Reshaping a nanobody against an Arm DNA-binding domain

A surface that mixes oily side chains with charged ones poses an awkward chemical problem: a binder must cover the nonpolar patches without stranding the polar groups beside them. The target here, an Arm DNA-binding domain-containing protein from Flavobacteriaceae, offers such a surface, with leucines, isoleucines and aromatic rings lying among lysines on its helices and strands. The binder is a nanobody of 125 residues. All structures and binding effects described here come from computation, not measurement.

Target sequence: MNKHKIRVLFVIALNRIKKNNQAPIYCRITYNKKRKKFSTGIFINPDDWNSKQQIAKPPNKYKNLNTQLSLISQKINEAFLMLQILPNG

Starting nanobody: EVQLVESGGGLVQPGGSLRLSCAASGVISSINAMGWFRQAPGKGREFVATHGDLLGDERTNYADSVKGRFTISRDNAGNSVYLQMNSLRAEDTAVYYCLFMQLKIRGGKVLFAYWGQGTQVTVSS

Predicted structure:
């Protein structure tokens, strides 16, 4: 039984803002005291990002983007669950 | 796209040793893990060993049938994985496949798995 939980957090890289005031969204994964992040390939106007709620606002404008982020988080959690059961076949 | 090349298989007597190698091309900077599976004639593919947990943890895991006899290791660059097989038995006879897994985001998919073409290990008198 694994006592460590995986945590997925989306973070905005303000220092990498591109034209049209678009900043990249990174996915930060934390597990067992280790932390890694990678680009999602998704961009957002920082004024529209709510970091506490982990969504882009308003939700109607960003339905597709918020769905993409939710799916990424879901797939990461699924991948780590699968890895924990690999030795048991 | 990741390409895997296994080597090191062959014919060996019971009690002997072999060292398998698997090299992955074009995947240096991704979060990844590598491992070995095997398939004996008439059976499904079964787990042998893994190295890594996709976050850089160097954790290894082994099938009960090979614990204490097989050791998985990896080079410093992380592009190759090895399986040292000692005290080989007839039941270890199989095609051994390298597995490479990585985290990246492409086309709505996050976990990618790649298989080698296999290398034959035969344990016989």
């Amino acid at each position: 039984m694994n006592k460590h939980k995986i945590r997925v957090l989306f973070v905005i890289a303000l220092n990498r803002i591109k034209k049209n005031n678009q900043a990249p969204i990174y996915c930060r994964i934390t597990y067992n005291k280790k932390r890694k992040k990678f680009s999602t390939g998704i961009f957002i106007n920082p004024d529209d990002w709510n970091s506490k709620q982990q969504i882009a606002k308003p939700p109607n404008k960003y339905k597709n983007l918020n769905t993409q982020l939710s799916l990424i988080s879901q797939k990461i959690n699924e991948a780590f669950l699968m890895l924990q059961i690999l030795p048991n076949g | 796209e990741v390409q895997l090349v296994e080597s090191g298989g062959g014919l060996v007597q019971p009690g002997g040793s072999l060292r398998l190698s698997c090299a992955a091309s074009g995947v240096i900077s991704s979060i990844n893990a590598m491992g070995w599976f095997r398939q004996a004639p008439g059976k499904g593919r079964e787990f042998v060993a893994t190295h890594g947990d996709l976050l850089g943890d160097e954790r290894t895991n082994y099938a009960d049938s090979v614990k204490g006899r097989f050791t998985i290791s990896r080079d410093n660059a992380g592009n190759s994985v090895y399986l040292q097989m000692n005290s080989l038995r007839a039941e270890d006879t199989a095609v051994y496949y390298c597995l490479f897994m990585q985290l990246k985001i492409r086309g709505g998919k996050v976990l990618f798995a790649y298989w080698g073409q296999g290398t034959q290990v035969t344990v016989s008198s």

Numbering runs sequentially along each chain and follows no antibody scheme. At the start, the binder's CDR1 loop meets target K36 and F38 through I31. CDR2 reaches target I29, Y31, F80 and L83, CDR3 spans target F38, T40 and the helical stretch from I72 to L83, and the framework touches target P87. Every replacement is made in the binder, and each variant is built on and compared with the template, the best design so far.

Carrying L54V in CDR2, the binder is predicted to attach much more firmly. The leucine lies against target L83, whereas the valine, in a shifted pose, meets target Y31 and F80. Binder D57 gains a hydrogen bond to target Y31, binder I31 moves from target K36 to I29, and binder L55 from target F80 to K34, while binder N61 leaves target P87. The benefit probably comes from this reseating as a whole. The variant becomes the template.

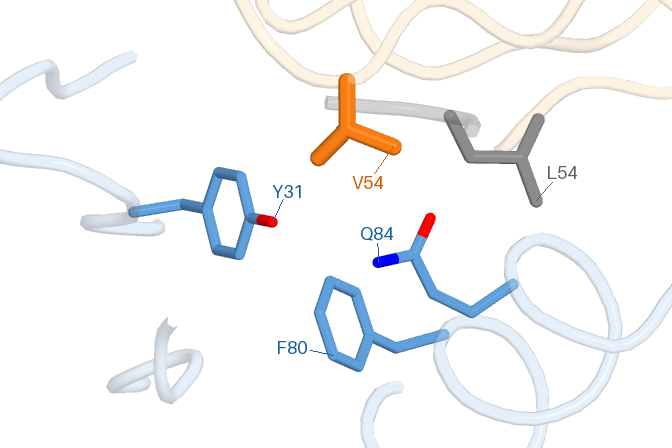
L54V near target Y31, F80 and Q84, with the old binder laid onto the new pose, the old side chain gray, the new one orange and target residues blue. Dashes in these pictures mark polar contacts in a single prediction; some don't hold up in repeat predictions, and the text doesn't count them.

Pairing L55W with D57L in CDR2 flags a possible loss of affinity. The tryptophan keeps the leucine's contacts with target Y31 and K34, spreads to I29, R35 and K36, and adds a backbone hydrogen bond to K34. L57 touches target Y31 and N32 but cannot make the aspartate's hydrogen bond to Y31. Either replacement could be responsible, and the template stays.

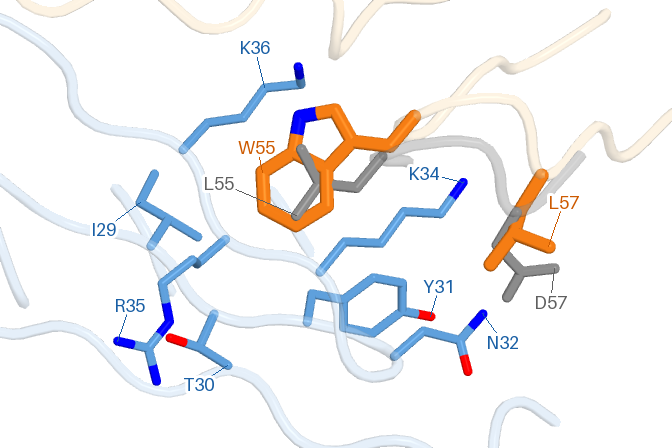
L55W and D57L with target I29, Y31, N32 and K34 to K36.

The combined S30T and V110D change is expected to hurt binding severely. Binder S30, in CDR1, only grazes target K36, while V110, in CDR3, rests against target I72, K75 and I76. The variant cannot be placed reliably, so its contacts are unknown. A carboxylate beside two isoleucines is plausibly costly even with a lysine nearby, though S30T may contribute.

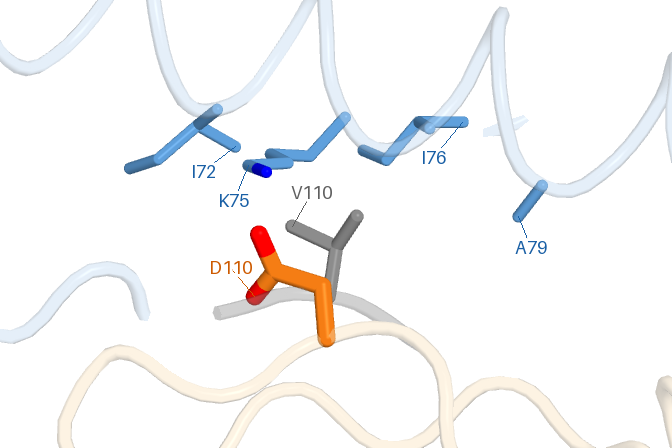
V110D with target I72, K75, I76 and A79.

Together, S30R and I105L make the binder a worse predicted partner for the target. The arginine trades a faint touch on target K36 for a position near the like charge of target K34. In CDR3, the leucine keeps the isoleucine's contacts with target F38, T40 and I72, but exchanges C27 for I76. Repulsion and altered packing are both reasonable suspects.

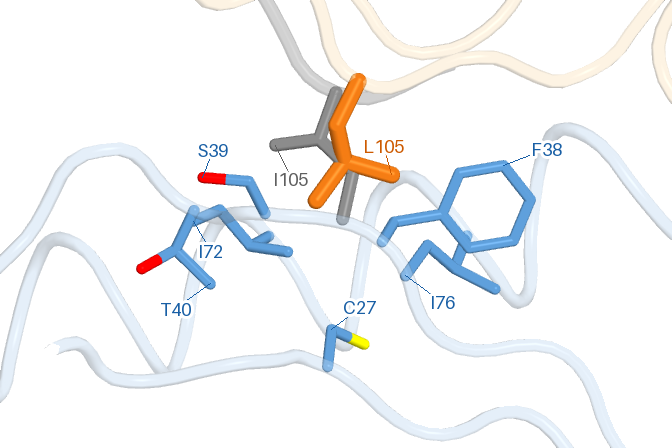
I105L with target C27, F38, T40, I72 and I76.

With A33L and D57E, predicted affinity increases. In CDR1, the alanine scarcely reaches target L83, and the leucine makes proper nonpolar contact with it. The glutamate, one carbon longer than aspartate, stays against target Y31 but moves its hydrogen bond from that residue to target N32. Binder R59 also gains a hydrogen bond to target Q84. The credit cannot be divided, and both replacements enter the template.

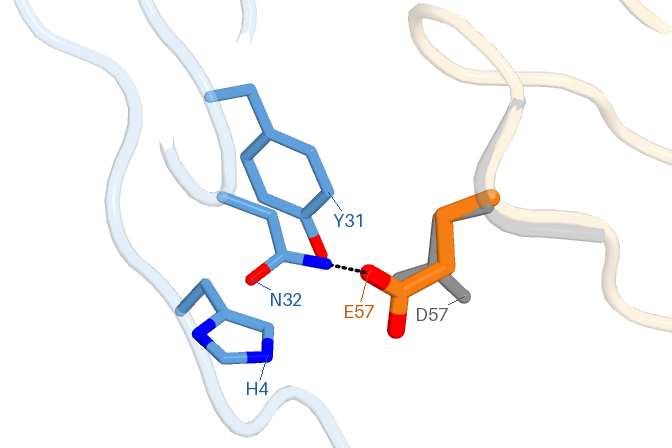
D57E with target H4, Y31 and N32.

In silico, V54R with L111P should lower affinity sharply. In the template, V54 lies against target Y31 and F80, and L111 of CDR3 covers target A79, M82 and L83. No dependable pose emerges for the variant. Arginine brings charge to an aromatic patch, and proline shortens a side chain while constraining the backbone, so either could undo the fit.

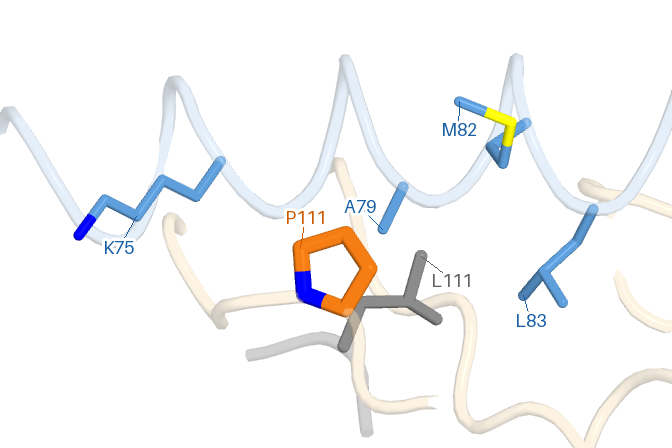
L111P laid onto the template's pose, with target K75, A79, M82 and L83.

Carrying L33Y and I105H, the binder is expected to hold far less firmly. Binder L33 touches target L83, and I105 nestles among target C27, F38, T40 and I72. Both become flat, more polar rings, which may suit these largely nonpolar spots poorly, but the model finds no trustworthy arrangement in which to check this.

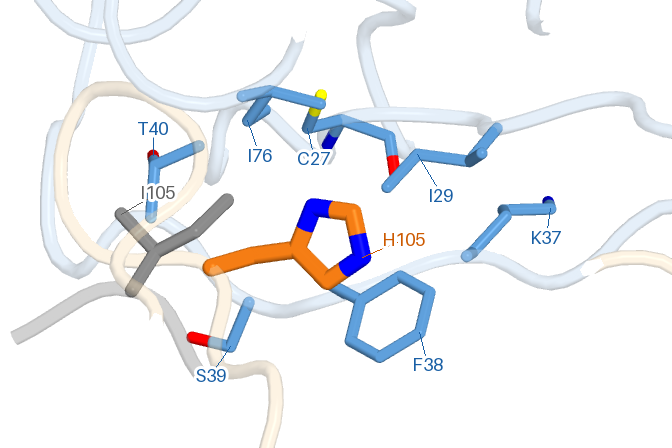
I105H laid onto the template's pose, with target residues including C27, F38, T40 and I76.

For N32V with V110L, the prediction flags a large loss of affinity. Binder N32, in CDR1, has no lasting target contact, and V110 sits against target K75 and I76. The variant's placement is uncertain. Leucine might crowd the helix, or the asparagine might help shape its own loop; the contacts do not settle it.

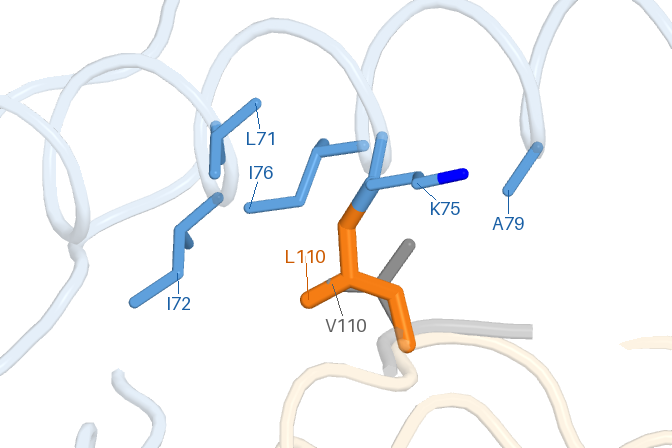
V110L with target L71, I72, K75, I76 and A79.

Changing CDR3 by M101T and L103W hurts modelled binding badly. Binder M101 covers target L83 and L86, and L103 lies among target I29, F38 and I76. The variant adopts a different pose, with T101 hydrogen-bonded to target N77 and W103 against target V8, S73 and N77. These new contacts apparently do not repay the loss of the original nonpolar ones.

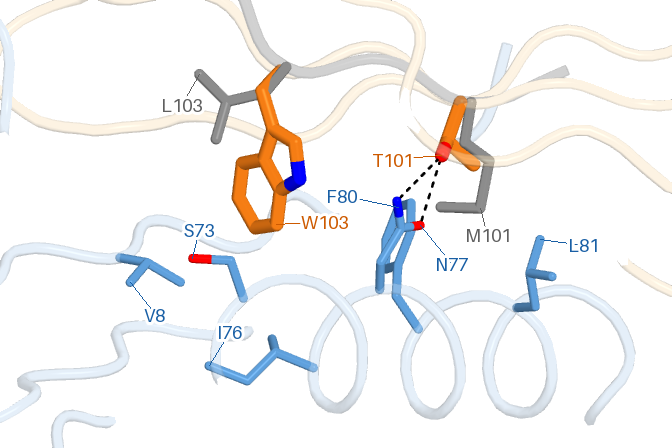
L103W and M101T, with the old binder laid onto the new pose, near target V8, S73, I76, N77 and F80.

G107N leaves the binder's predicted binding about the same. Neither the glycine nor the asparagine at this CDR3 position keeps steady contact with the target, which probably explains the indifference. The template retains glycine.

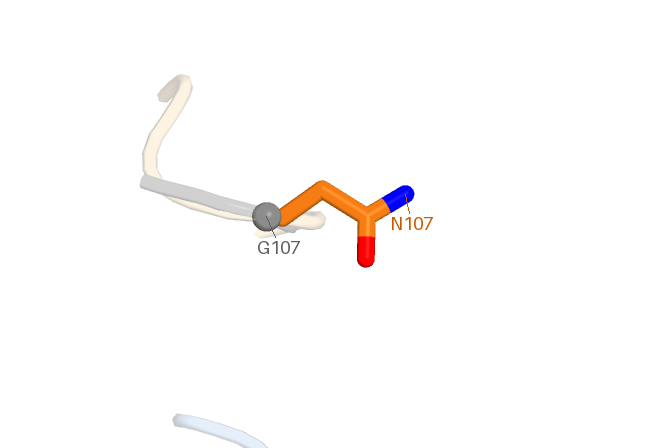
G107N, with no target residue close enough to be drawn.

The L55F variant's computed affinity decreases. The leucine touches target Y31 and K34; the phenylalanine adds target I29, T30 and K36, along with a backbone hydrogen bond to K34. The contacts do not explain the loss. As a lone replacement, it shows that touching more of the target need not improve a design, and it suggests that tryptophan contributed to the earlier loss at this position.

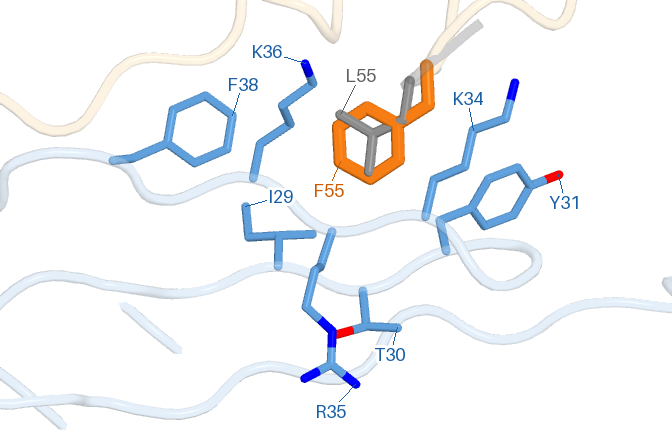
L55F with target I29 to Y31, K34 to K36 and F38.

In silico, L55G with I105N should reduce affinity greatly. Glycine removes the side chain that meets target Y31 and K34, and asparagine offers a polar amide where isoleucine meets target C27, F38, T40 and I72. No pose can be assigned with confidence, perhaps because two loops lose nonpolar support at once.

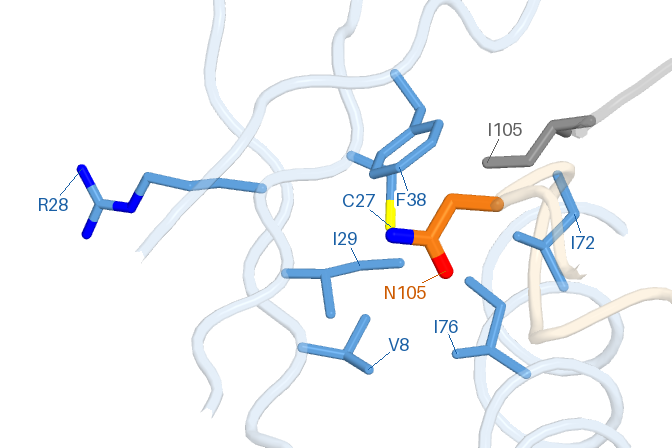
I105N laid onto the template's pose, with target residues including C27, I29, F38, I72 and I76.

Carrying V110Y, the binder is predicted to attach much less firmly. The valine touches target K75 and I76, while the tyrosine touches I72 and K75. Neighbors rearrange too: binder I31 loses target F38, binder L103 moves from target I29 to A79, and binder I105 from target T40 to I76. The ring seems too bulky to sit against the helix without disturbing the contacts along the strands.

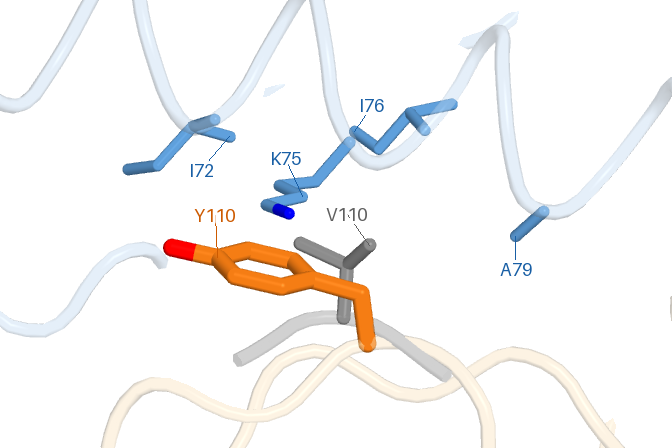
V110Y with target I72, K75, I76 and A79.

N32D with E57T flags a possible steep drop in affinity. Binder position 32 goes from no steady contact to brushing target K36 and L83. The threonine stays beside target Y31 but lacks the glutamate's hydrogen bond to target N32. Although binder S30 gains a hydrogen bond to target K36, binder I31 loses target I29 and F38, and binder V54 slips from target Y31 to L83. That wider loosening may matter more than any one bond.

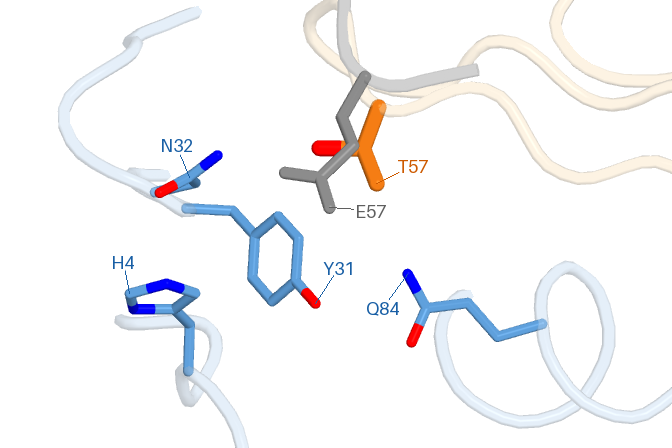
E57T with target H4, Y31, N32 and Q84.

The T50M and I105V change is computed to hurt binding heavily. In CDR2, the threonine's slight contact with target L86 disappears with methionine. The valine, one carbon smaller than isoleucine, keeps target F38 but loses C27, T40 and I72. Binder I31 also leaves target F38, and binder R59 loses its bond to target Q84. An underfilled pocket is a plausible cause, although T50M cannot be excluded.

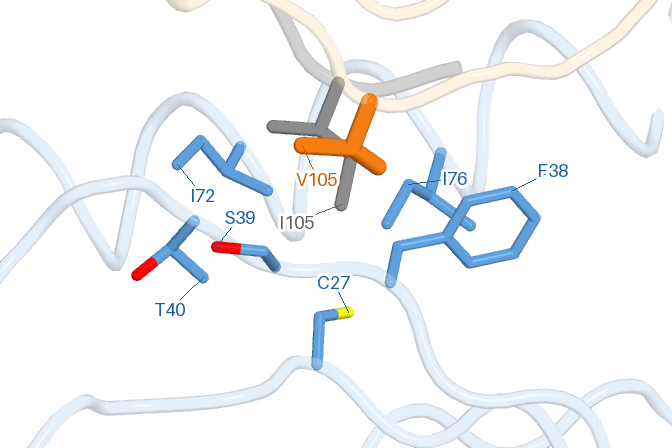
I105V with target C27, F38, T40, I72 and I76.

I105Y makes the binder bind worse in the model. The tyrosine retains target F38, T40 and I72 but loses C27. Binder I31 and L103 both come away from target F38, and L103 also moves from target I29 to A79. This lone replacement suggests that isoleucine's shape matters both for its own fit and for leaving its neighbors room.

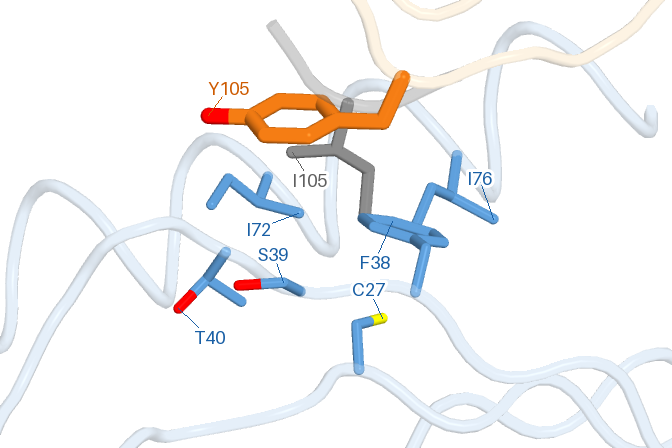
I105Y with target C27, F38, T40, I72 and I76.

With V54F and G108Y, computed affinity rises. The phenylalanine keeps the valine's contacts with target Y31 and F80 and extends to L83 and Q84. In CDR3, the glycine's backbone hydrogen bond to target K75 gives way to a tyrosine lying against target Q68 and L71. Binder I31 gains target F80, and binder I105 takes over target I76 from L103. Both rings plausibly cover useful surface, though neither is tested alone, and both enter the template.

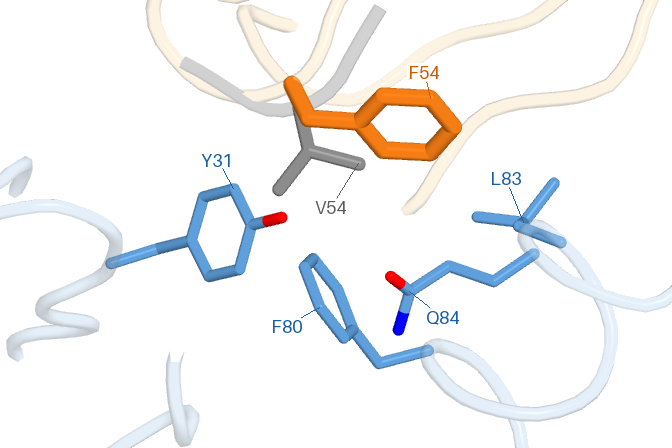
V54F with target Y31, F80, L83 and Q84.

In silico, L55M with I105L should lower affinity. The methionine keeps target Y31 and K34 but trades I29 for R35, and L105 loses the isoleucine's contacts with target C27 and I76. Binder I31 leaves target F38 and binder E57 loses its bond to target N32, losses that new contacts from binder L103 and Y108 apparently do not offset. Similar greasiness does not seem to guarantee a similar fit.

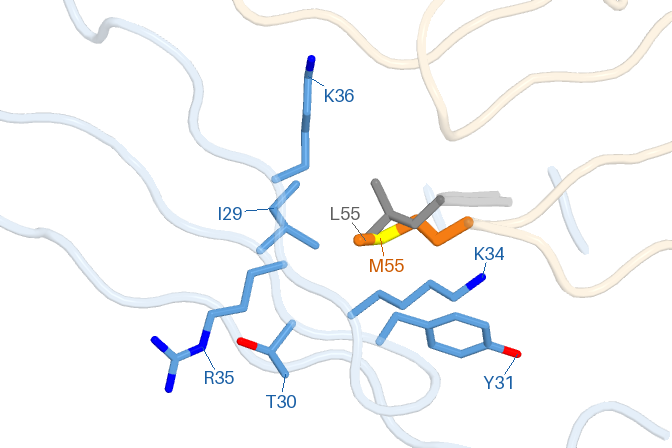
L55M with target I29 to Y31 and K34 to K36.

Carrying E57F and Y108E, the binder is expected to attach about as firmly as the template. F57 stays against target Y31 without the hydrogen bond to target N32, and E108 only skims target Q68, L71, I72 and K75, where the tyrosine lay against the first two. The effects may be small or may cancel, but neither E57 nor Y108 appears indispensable. The template is kept.

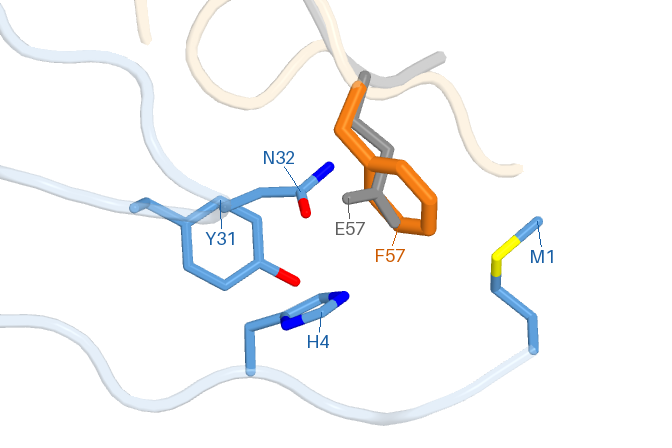
E57F with target M1, H4, Y31 and N32.

The best design overall is the template carrying A33L, L54F (reached by way of valine), D57E and G108Y. It is predicted to bind far better than the starting nanobody, with a confidently modelled interface.

Final nanobody: EVQLVESGGGLVQPGGSLRLSCAASGVISSINLMGWFRQAPGKGREFVATHGDFLGEERTNYADSVKGRFTISRDNAGNSVYLQMNSLRAEDTAVYYCLFMQLKIRGYKVLFAYWGQGTQVTVSS

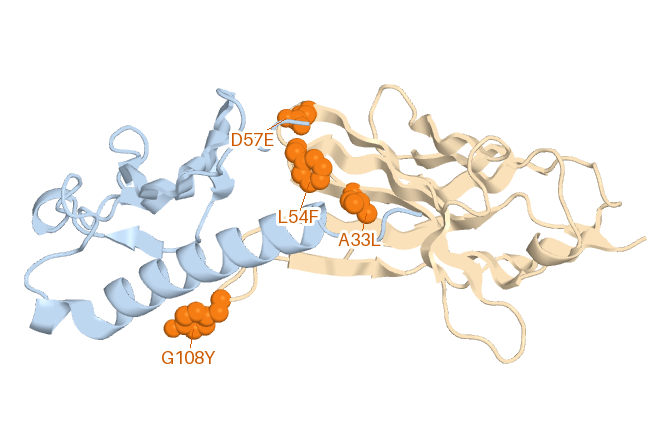
The whole final complex, with the target pale blue, the binder pale orange and the side chains that differ from the start as orange spheres.

For this target, the predictions favor a well-fitted nonpolar core. Binder position 105 does best with isoleucine, among target C27, F38, T40, I72 and I76, and position 110 with a compact valine against target K75 and I76. Position 55 prefers leucine, beside target I29, Y31 and K34. Every variant altering one of these three fares worse, although only the aromatic replacements are tested singly. Binder I31 and L103 complete the cover over target F38, and L33, M101 and L111 gather around target L83.

Position 54 favors a nonpolar side chain facing target Y31 and F80: valine improves on leucine, and phenylalanine features in the best design. The rim looks more forgiving. Binder E57 and R59 supply hydrogen bonds to target N32, Y31 and Q84, and Y108 reaches target Q68 and L71, but positions 57, 107 and 108 accept some other residues with little predicted change.

The predictions argue against rings at binder positions 55, 105 and 110. More tentatively, since the evidence comes from paired replacements, they disfavor polar or charged groups in the core, smaller side chains at 55 or 105, proline at 111 and a positive charge near target K34. Added contacts appear worthwhile only when the surrounding fit survives.